Interviewer: The target is a DUF952 domain-containing protein from Vampirovibrio, possibly just one domain of it. The binder is a 68-residue minibinder. Here are the two chains as they stand at the outset.
Target: MSHSETIYILCAPETFRQANLQGQFTTDSLATEGFIHASPGHQLNRVANAYFPEQSELLLLSVAVEALQAELRWEPSTHGELYPHLYGPLNLEAIVQTDLFRRQAHGGFEIRIP
Starting binder: SIEEIDEGRQIMREIIRELRKRYFAVKREIKEKGKTKKRKRKLEEVALALRIAFLILLDLDILYQANL

Here is the predicted structure of the unmutated complex.
Amino acid sequence: MSHSETIYILCAPETFRQANLQGQFTTDSLATEGFIHASPGHQLNRVANAYFPEQSELLLLSVAVEALQAELRWEPSTHGELYPHLYGPLNLEAIVQTDLFRRQAHGGFEIRIP
Amino acid sequence: SIEEIDEGRQIMREIIRELRKRYFAVKREIKEKGKTKKRKRKLEEVALALRIAFLILLDLDILYQANL
Repeated sequence: MSHSETIYILCAPETFRQANLQGQFTTDSLATEGFIHASPGHQLNRVANAYFPEQSELLLLSVAVEALQAELRWEPSTHGELYPHLYGPLNLEAIVQTDLFRRQAHGGFEIRIP
Repeated sequence: SIEEIDEGRQIMREIIRELRKRYFAVKREIKEKGKTKKRKRKLEEVALALRIAFLILLDLDILYQANL
């Protein structure tokens, strides 16, 4: 969709399955930090490899910003670059596409945005 | 471009997109003035059905990807 802004969320496939059963997507960070971590596309490889060391598979959720119900804020990370933080549960109808990635033989993920 | 995009997956994504589009159109109609409570309740039922349908298809798309 060339006319809508997209942000991305990486999660274990099990996390998405549970969100579908519950009717909304939540994360531990929502409870502990007050928001869900999302990512712009160019940061996905770094995030996947830095924050998911135990995962053999990752699901990439493409999220349409205009469909979000919770407040989205672009806030600086500890190194200064802005990251999208979602202050509330992710409503499932904002998820427009999913893509599954398996950890490569060399030990890392290669995430490609759609 | 991704050369290995499966035709079946492409068709499923198009259906999901259309169902989402209709869902949001119904949600907008619910917010319009002049609706009776009965009409609004009927529209809520249609929106729920649309939401269930495209979320089931999205979950099936994930299973399809997992089995490739």
How does this starting design sit on the target?

Designer: It lays two helices against the target. In the binder's first helix, Arg9 pairs with target Asp99, while Arg20, Tyr23 and Phe24 gather around target Glu93. In the second, Arg51 also reaches Glu93, and Leu55, Leu58 and Ile62 form a greasy stripe over target Leu92, Phe16, Leu59 and Thr98. Near that helix's end, Gln65 and Ala66 meet the strand running from Thr98 to Arg102. The structures and the effects on binding are all a prediction model's reasonable guesses; nothing here is measured. I call the best design so far the parent, and each mutant is judged against it.

Interviewer: Begin with the first helix and p.Arg20Tyr. Is that mutant an improvement over the parent?

Designer: In the parent, Arg20's side chain hydrogen-bonds to the backbone of target Glu93 and lies against Val96. The prediction is no, it's a large step backward, so Arg20 stays. The model finds no placement it trusts for the mutant, so there are no new contacts to read. Tyrosine is shorter and lacks arginine's positive charge, which probably matters beside an acidic residue.

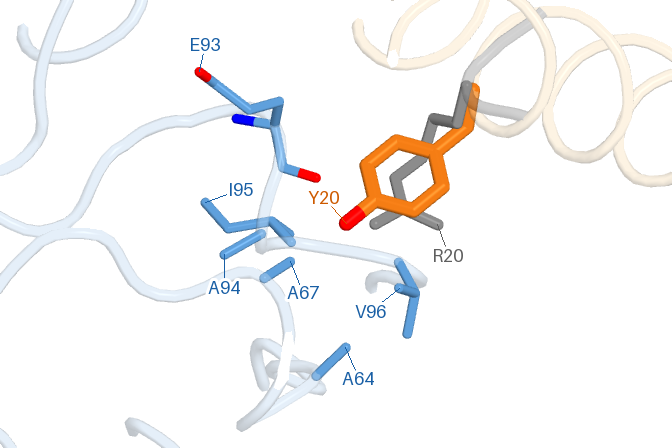
Close-up of p.Arg20Tyr near target Glu93, Ile95 and Val96, with the old side chain in gray, the new one in orange and the target's residues in blue. These views use one predicted model apiece and draw its polar contacts as dashes; the discussion ignores those that don't recur across predictions.

Interviewer: Now the second helix, with p.Leu55Asn. Does predicted binding increase, decrease or stay unchanged?

Designer: Leu55 rests on target Leu92, one greasy side chain against another. Predicted binding decreases, and by a lot; the parent is unchanged. Again the mutant gets no reliable pose. The likely trouble is polarity, since asparagine offers an amide where leucine offered a nonpolar surface.

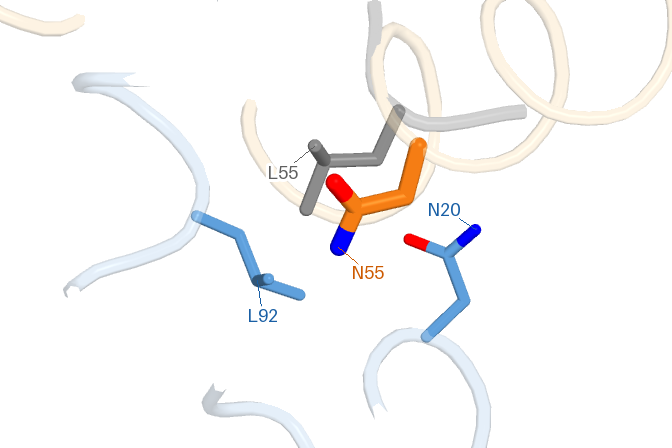
Close-up of p.Leu55Asn, with target Asn20 and Leu92 drawn.

Interviewer: Further along that helix, take p.Gln65Ile. How well would this binder bind?

Designer: Gln65 is busy: its side chain hydrogen-bonds to Thr98 and to the backbone of Thr98 and Leu100, and it also touches Asp99. The mutant probably binds far less well than the parent, which keeps its glutamine. The model can't settle on how the mutant docks. Isoleucine's side chain can't form hydrogen bonds, which is a plausible reason.

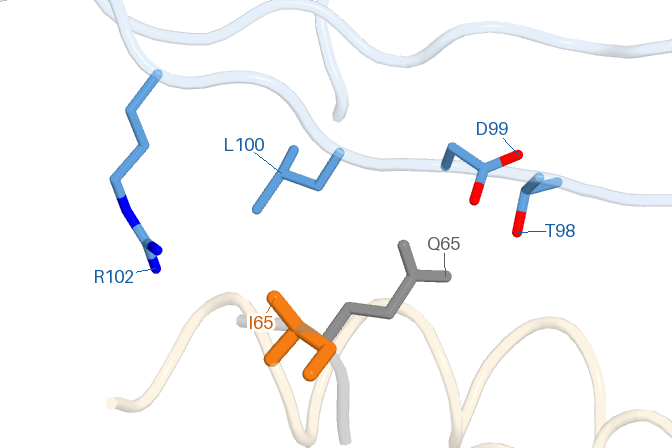
Close-up of p.Gln65Ile beside target Thr98, Asp99, Leu100 and Arg102.

Interviewer: Right next door is p.Ala66Pro. Is it better than the parent?

Designer: Ala66 uses its own backbone to hydrogen-bond with target Arg102. The model calls this mutant about on par, so the parent stands. Pro66 only grazes Leu100, and Arg9 loses both its link to the backbone of Thr98 and its salt bridge with Asp99. Asn67, though, now leans on Arg102. Proline has no backbone N-H to donate, which fits the lost bond; the contacts don't show clearly why the overall result holds level.

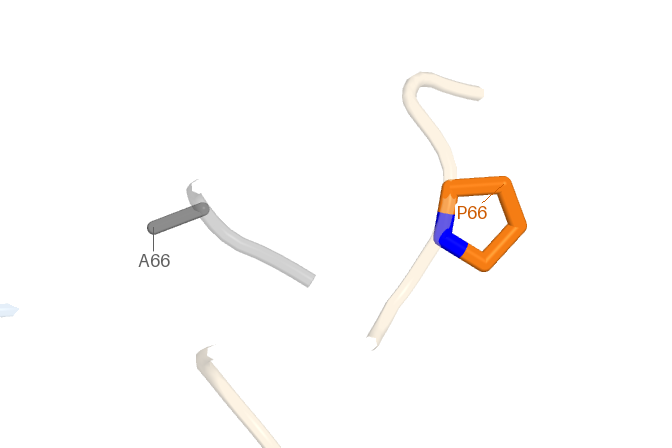
Close-up of p.Ala66Pro, where no target residue is close enough to be drawn.

Interviewer: What about p.Leu58Gly, in the middle of the greasy stripe? Increased, decreased or unchanged?

Designer: Leu58 covers target Phe16 and Thr98. Binding is predicted to be sharply decreased, and the swap is dropped. No dependable pose comes back. Glycine has no side chain to cover that patch, and it also tends to loosen a helix, so either could contribute.

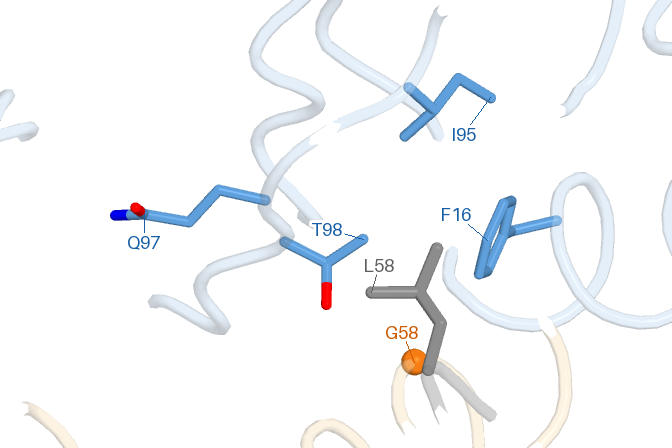
Close-up of p.Leu58Gly, with target Phe16, Ile95, Gln97 and Thr98 drawn.

Interviewer: Back to position 55, this time with something bigger: p.Leu55Trp. How well does that one bind?

Designer: The residue being replaced is the same leucine on target Leu92. The forecast is much weaker binding than the parent's, so Leu55 remains. The model doesn't commit to a binding mode. Tryptophan is nonpolar enough, so its bulk is the likelier problem.

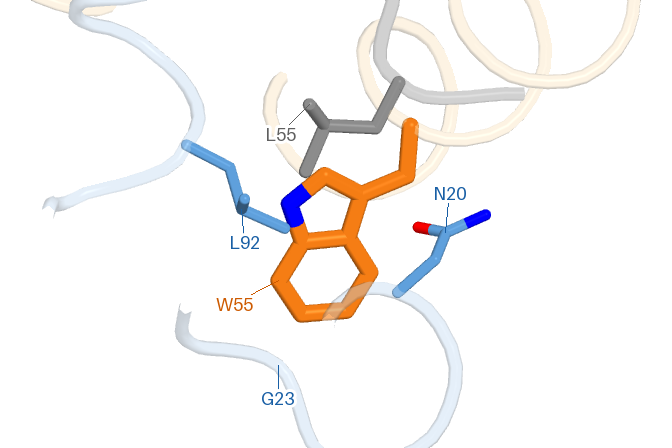
Close-up of p.Leu55Trp near target Asn20, Gly23 and Leu92.

Interviewer: Then p.Asp61Tyr, on the same helix. Is this mutant an improvement?

Designer: Asp61 does little in the parent, only brushing target Thr98. Even so, the answer is a predicted no, and a large step back; the parent is kept. The mutant has no trustworthy pose. The old contact is too slight to explain the drop, though a large aromatic ring may crowd a spot that held a small side chain.

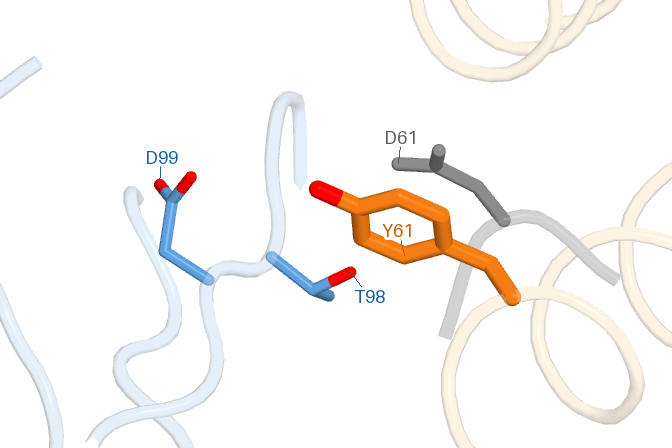
Close-up of p.Asp61Tyr, with target Thr98 and Asp99 drawn.

Interviewer: Return to the first helix for p.Arg20His. What happens to binding?

Designer: Arg20 is still the residue bonded to the backbone of Glu93 and resting on Val96. Predicted binding is decreased, again by a wide margin, and arginine stays. The model offers no firm pose. Histidine is shorter than arginine and mostly uncharged at neutral pH, so like tyrosine it probably can't stand in for it.

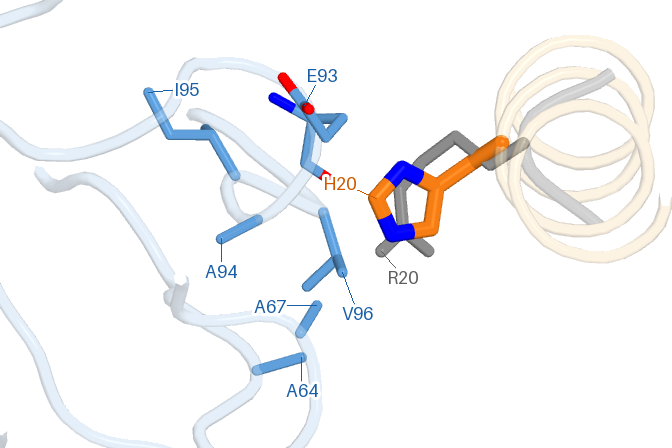
Close-up of p.Arg20His near target Glu93, Ile95 and Val96.

Interviewer: And p.Leu58Tyr, which adds size where glycine removed it?

Designer: The leucine being replaced covers Phe16 and Thr98. The mutant probably binds far less well than the parent, so nothing is carried forward. Its docking is left unresolved. Tyrosine is larger and brings a polar hydroxyl, and either may suit this greasy patch poorly.

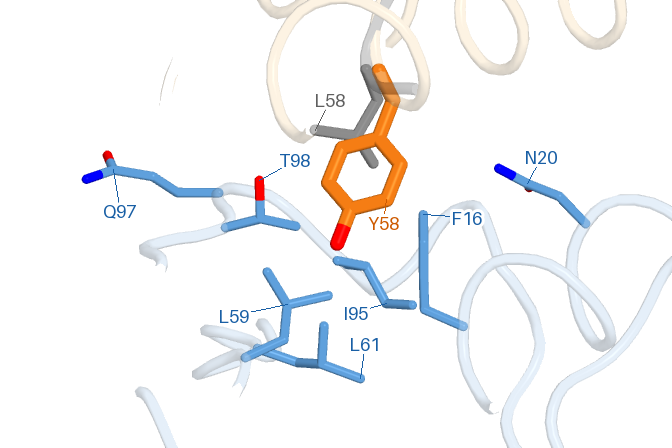
Close-up of p.Leu58Tyr among target Phe16, Leu59, Ile95 and Thr98.

Interviewer: Position 65 again, now p.Gln65Asn, which keeps the amide. Is it an improvement over the parent?

Designer: Gln65 has that cluster of hydrogen bonds with Thr98 and Leu100. No, the model expects a big step backward, and the parent holds. It has no confidence in any pose for the mutant. Asparagine has the same chemical group on a shorter side chain, so reach is the probable issue.

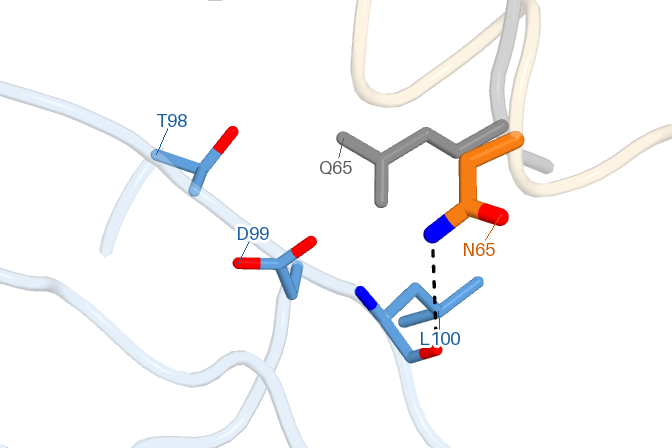
Close-up of p.Gln65Asn, with target Thr98, Asp99 and Leu100 drawn.

Interviewer: Now one away from the contact surface, p.Lys38Ala. Increased, decreased or unchanged?

Designer: Lys38 makes no lasting contact with the target. Predicted binding is increased, so Ala38 joins the parent from here on. The alanine doesn't touch the target either, so the contacts don't explain the gain. Alanine does favor helices, and it removes one charge from a lysine-rich stretch, but any link to binding is a guess.

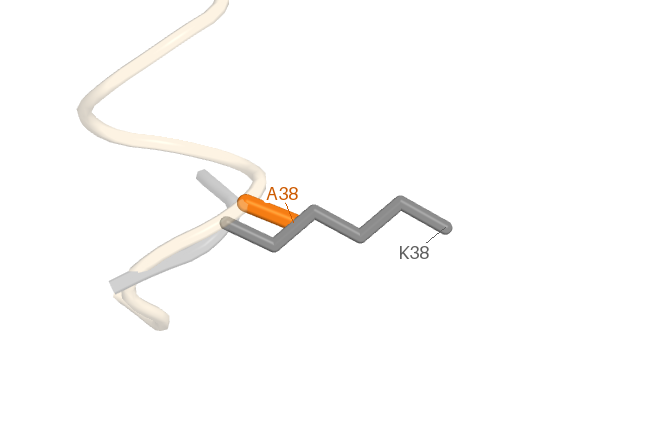
Close-up of p.Lys38Ala, where no target residue is close enough to be drawn.

Interviewer: With Ala38 in place, try p.Gln65Tyr. How well does it bind?

Designer: Gln65 still bonds with Thr98 and the backbone of Leu100. The mutant is expected to bind much less well than the new parent, and is set aside. Tyr65 finds no stable partner on the target, and Phe54 loses its contact with Leu92. Tyrosine can form hydrogen bonds, but its bulky ring probably doesn't fit where the slimmer glutamine did.

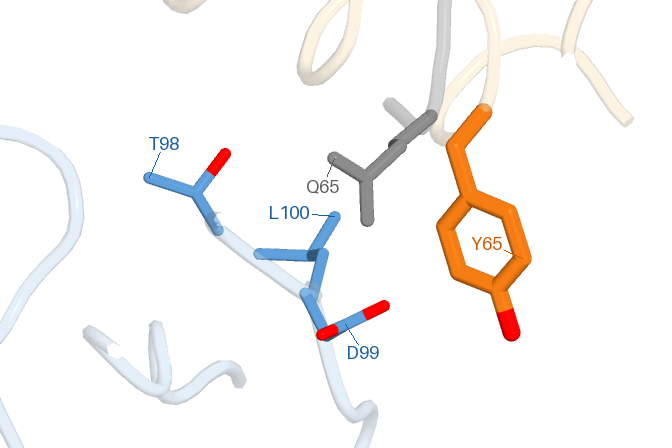
Close-up of p.Gln65Tyr, with target Thr98, Asp99 and Leu100 drawn.

Interviewer: One more at that position, p.Gln65Val. Does this beat the parent?

Designer: The same hydrogen bonds to Thr98 and Leu100 are at stake. The predicted answer is no, by a wide margin, and glutamine stays. The mutant's pose is too uncertain to interpret. Valine is shorter and, like isoleucine, has no side-chain group for hydrogen bonding.

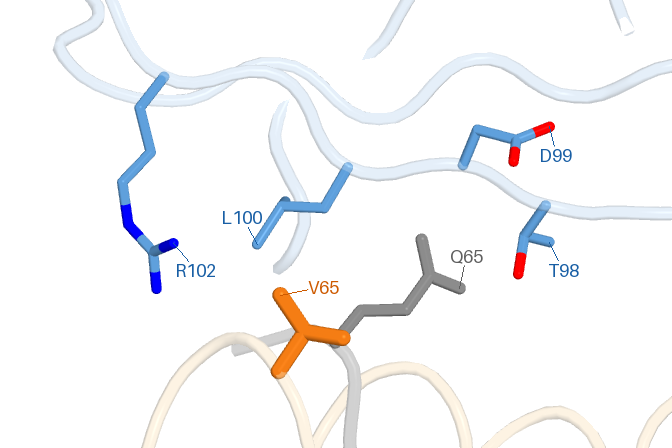
Close-up of p.Gln65Val near target Thr98, Asp99, Leu100 and Arg102.

Interviewer: Over to the first helix and p.Tyr23Lys. What is the effect on binding?

Designer: Tyr23 lies against target Glu93 and hydrogen-bonds with it. Predicted binding is increased, and greatly, so Lys23 joins Ala38 in the parent. Lys23 stays on Glu93 and forms a salt bridge with it. The whole pose shifts too: Arg20 gains contacts with Glu93 and Ile95, while Arg13 leaves Gln97 and Arg51 gives up Glu93 and the backbone of Gly23. A positive charge facing a negative one is the likely benefit, though the shift may also contribute.

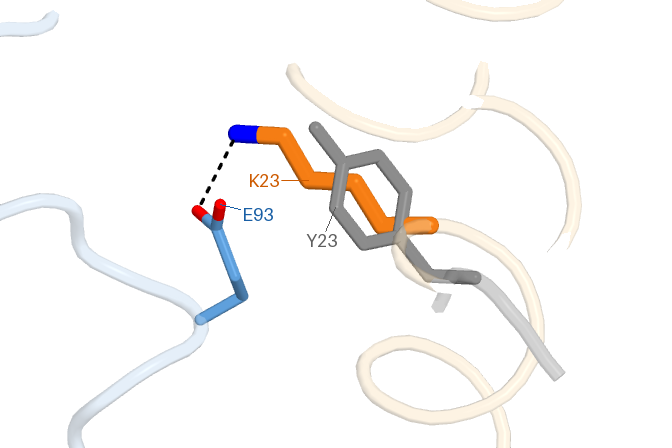
Close-up of p.Tyr23Lys beside target Glu93.

Interviewer: In that shifted pose, consider p.Phe54Asp. How well does this mutant bind?

Designer: Phe54 now sits among target Phe16, Asn20, Leu92, Ile95 and Thr98. The mutant probably binds far less well than the parent, which keeps its phenylalanine. Asp54 holds on to Phe16 alone. Arg20 loses its packing on Glu93 and Ile95, and Phe24 leaves Ala67, while Gln65 picks up Arg102. A small, charged side chain is likely a poor substitute for a large aromatic one in a mostly greasy pocket.

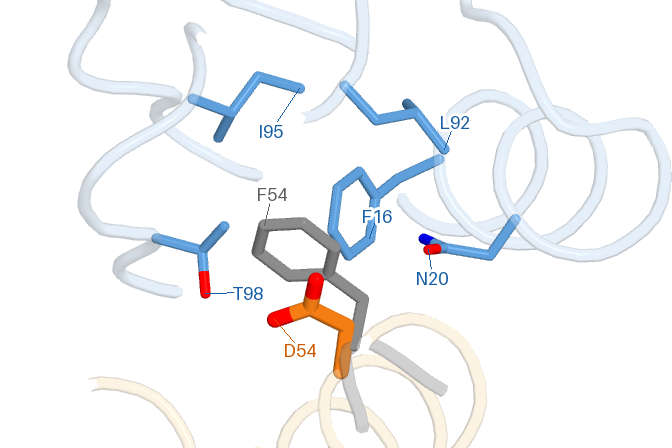
Close-up of p.Phe54Asp, with target Phe16, Asn20, Leu92, Ile95 and Thr98 drawn.

Interviewer: Next, p.Ile62Met. Is it an improvement?

Designer: Since the shift, Ile62 rests on target Leu100. The model rates the mutant on par, so the parent is retained. Met62 touches the same leucine. Both side chains are nonpolar and similar in size, which probably explains the tie.

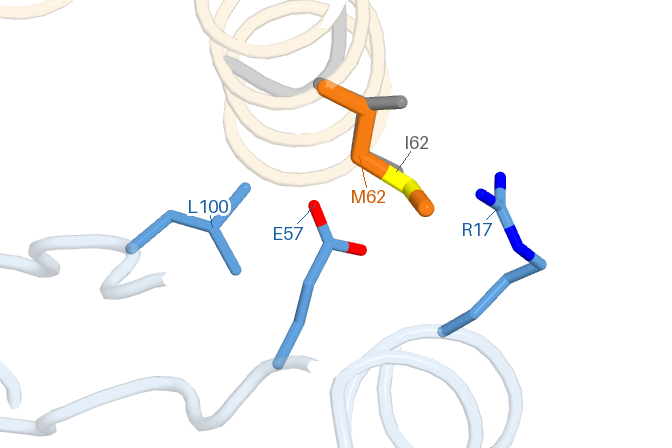
Close-up of p.Ile62Met, with target Arg17, Glu57 and Leu100 drawn.

Interviewer: And p.Leu55Ile? Increased, decreased or unchanged?

Designer: Leu55 now touches target Arg17, Asn20 and Leu21. Predicted binding is essentially unchanged, so leucine stays. Ile55 keeps Asn20 and Leu21 but loses Arg17. The two residues are equally greasy and equal in size, so the near-match makes sense.

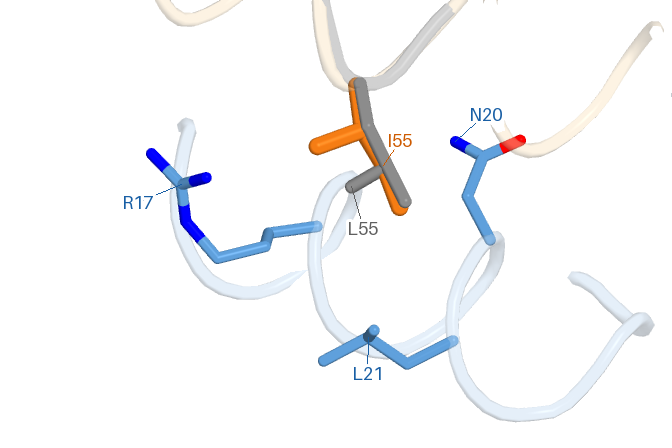
Close-up of p.Leu55Ile near target Arg17, Asn20 and Leu21.

Interviewer: So which design comes out on top?

Designer: The parent carrying p.Lys38Ala and p.Tyr23Lys, which is predicted to bind far better than the starting design.
Final binder: SIEEIDEGRQIMREIIRELRKRKFAVKREIKEKGKTKARKRKLEEVALALRIAFLILLDLDILYQANL

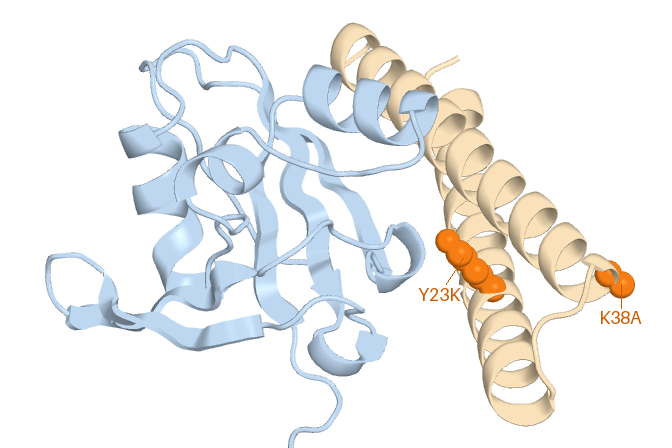
The whole final complex, with the target in pale blue, the binder in pale orange, and the side chains at positions 23 and 38 as orange spheres.

Interviewer: What does this target want from a binder?

Designer: The predictions favor positive charge around target Glu93. Lysine at 23 beats tyrosine, and arginine at 20 resists replacement by tyrosine or histidine. Lys27 also pairs with Glu93 in the final model, though no swap tests it.

The second helix needs a greasy face. Keep phenylalanine at 54, as aspartate fares badly. At 55, use a mid-sized aliphatic: leucine and isoleucine score alike, while asparagine and tryptophan fail. Leucine is best of the three tried at 58, where glycine and tyrosine both lose. At 62, isoleucine or methionine will do.

Keep glutamine at 65, where it bonds to the backbone of target Leu100; isoleucine, valine, asparagine and tyrosine all look much worse. Avoid tyrosine at 61. Proline at 66 seems tolerated, though it was tried only before the pose shifted, as were the swaps at 20, 58, 61 and 65. Alanine at 38 helps for reasons the contacts don't reveal, so treat it as a hint rather than a rule.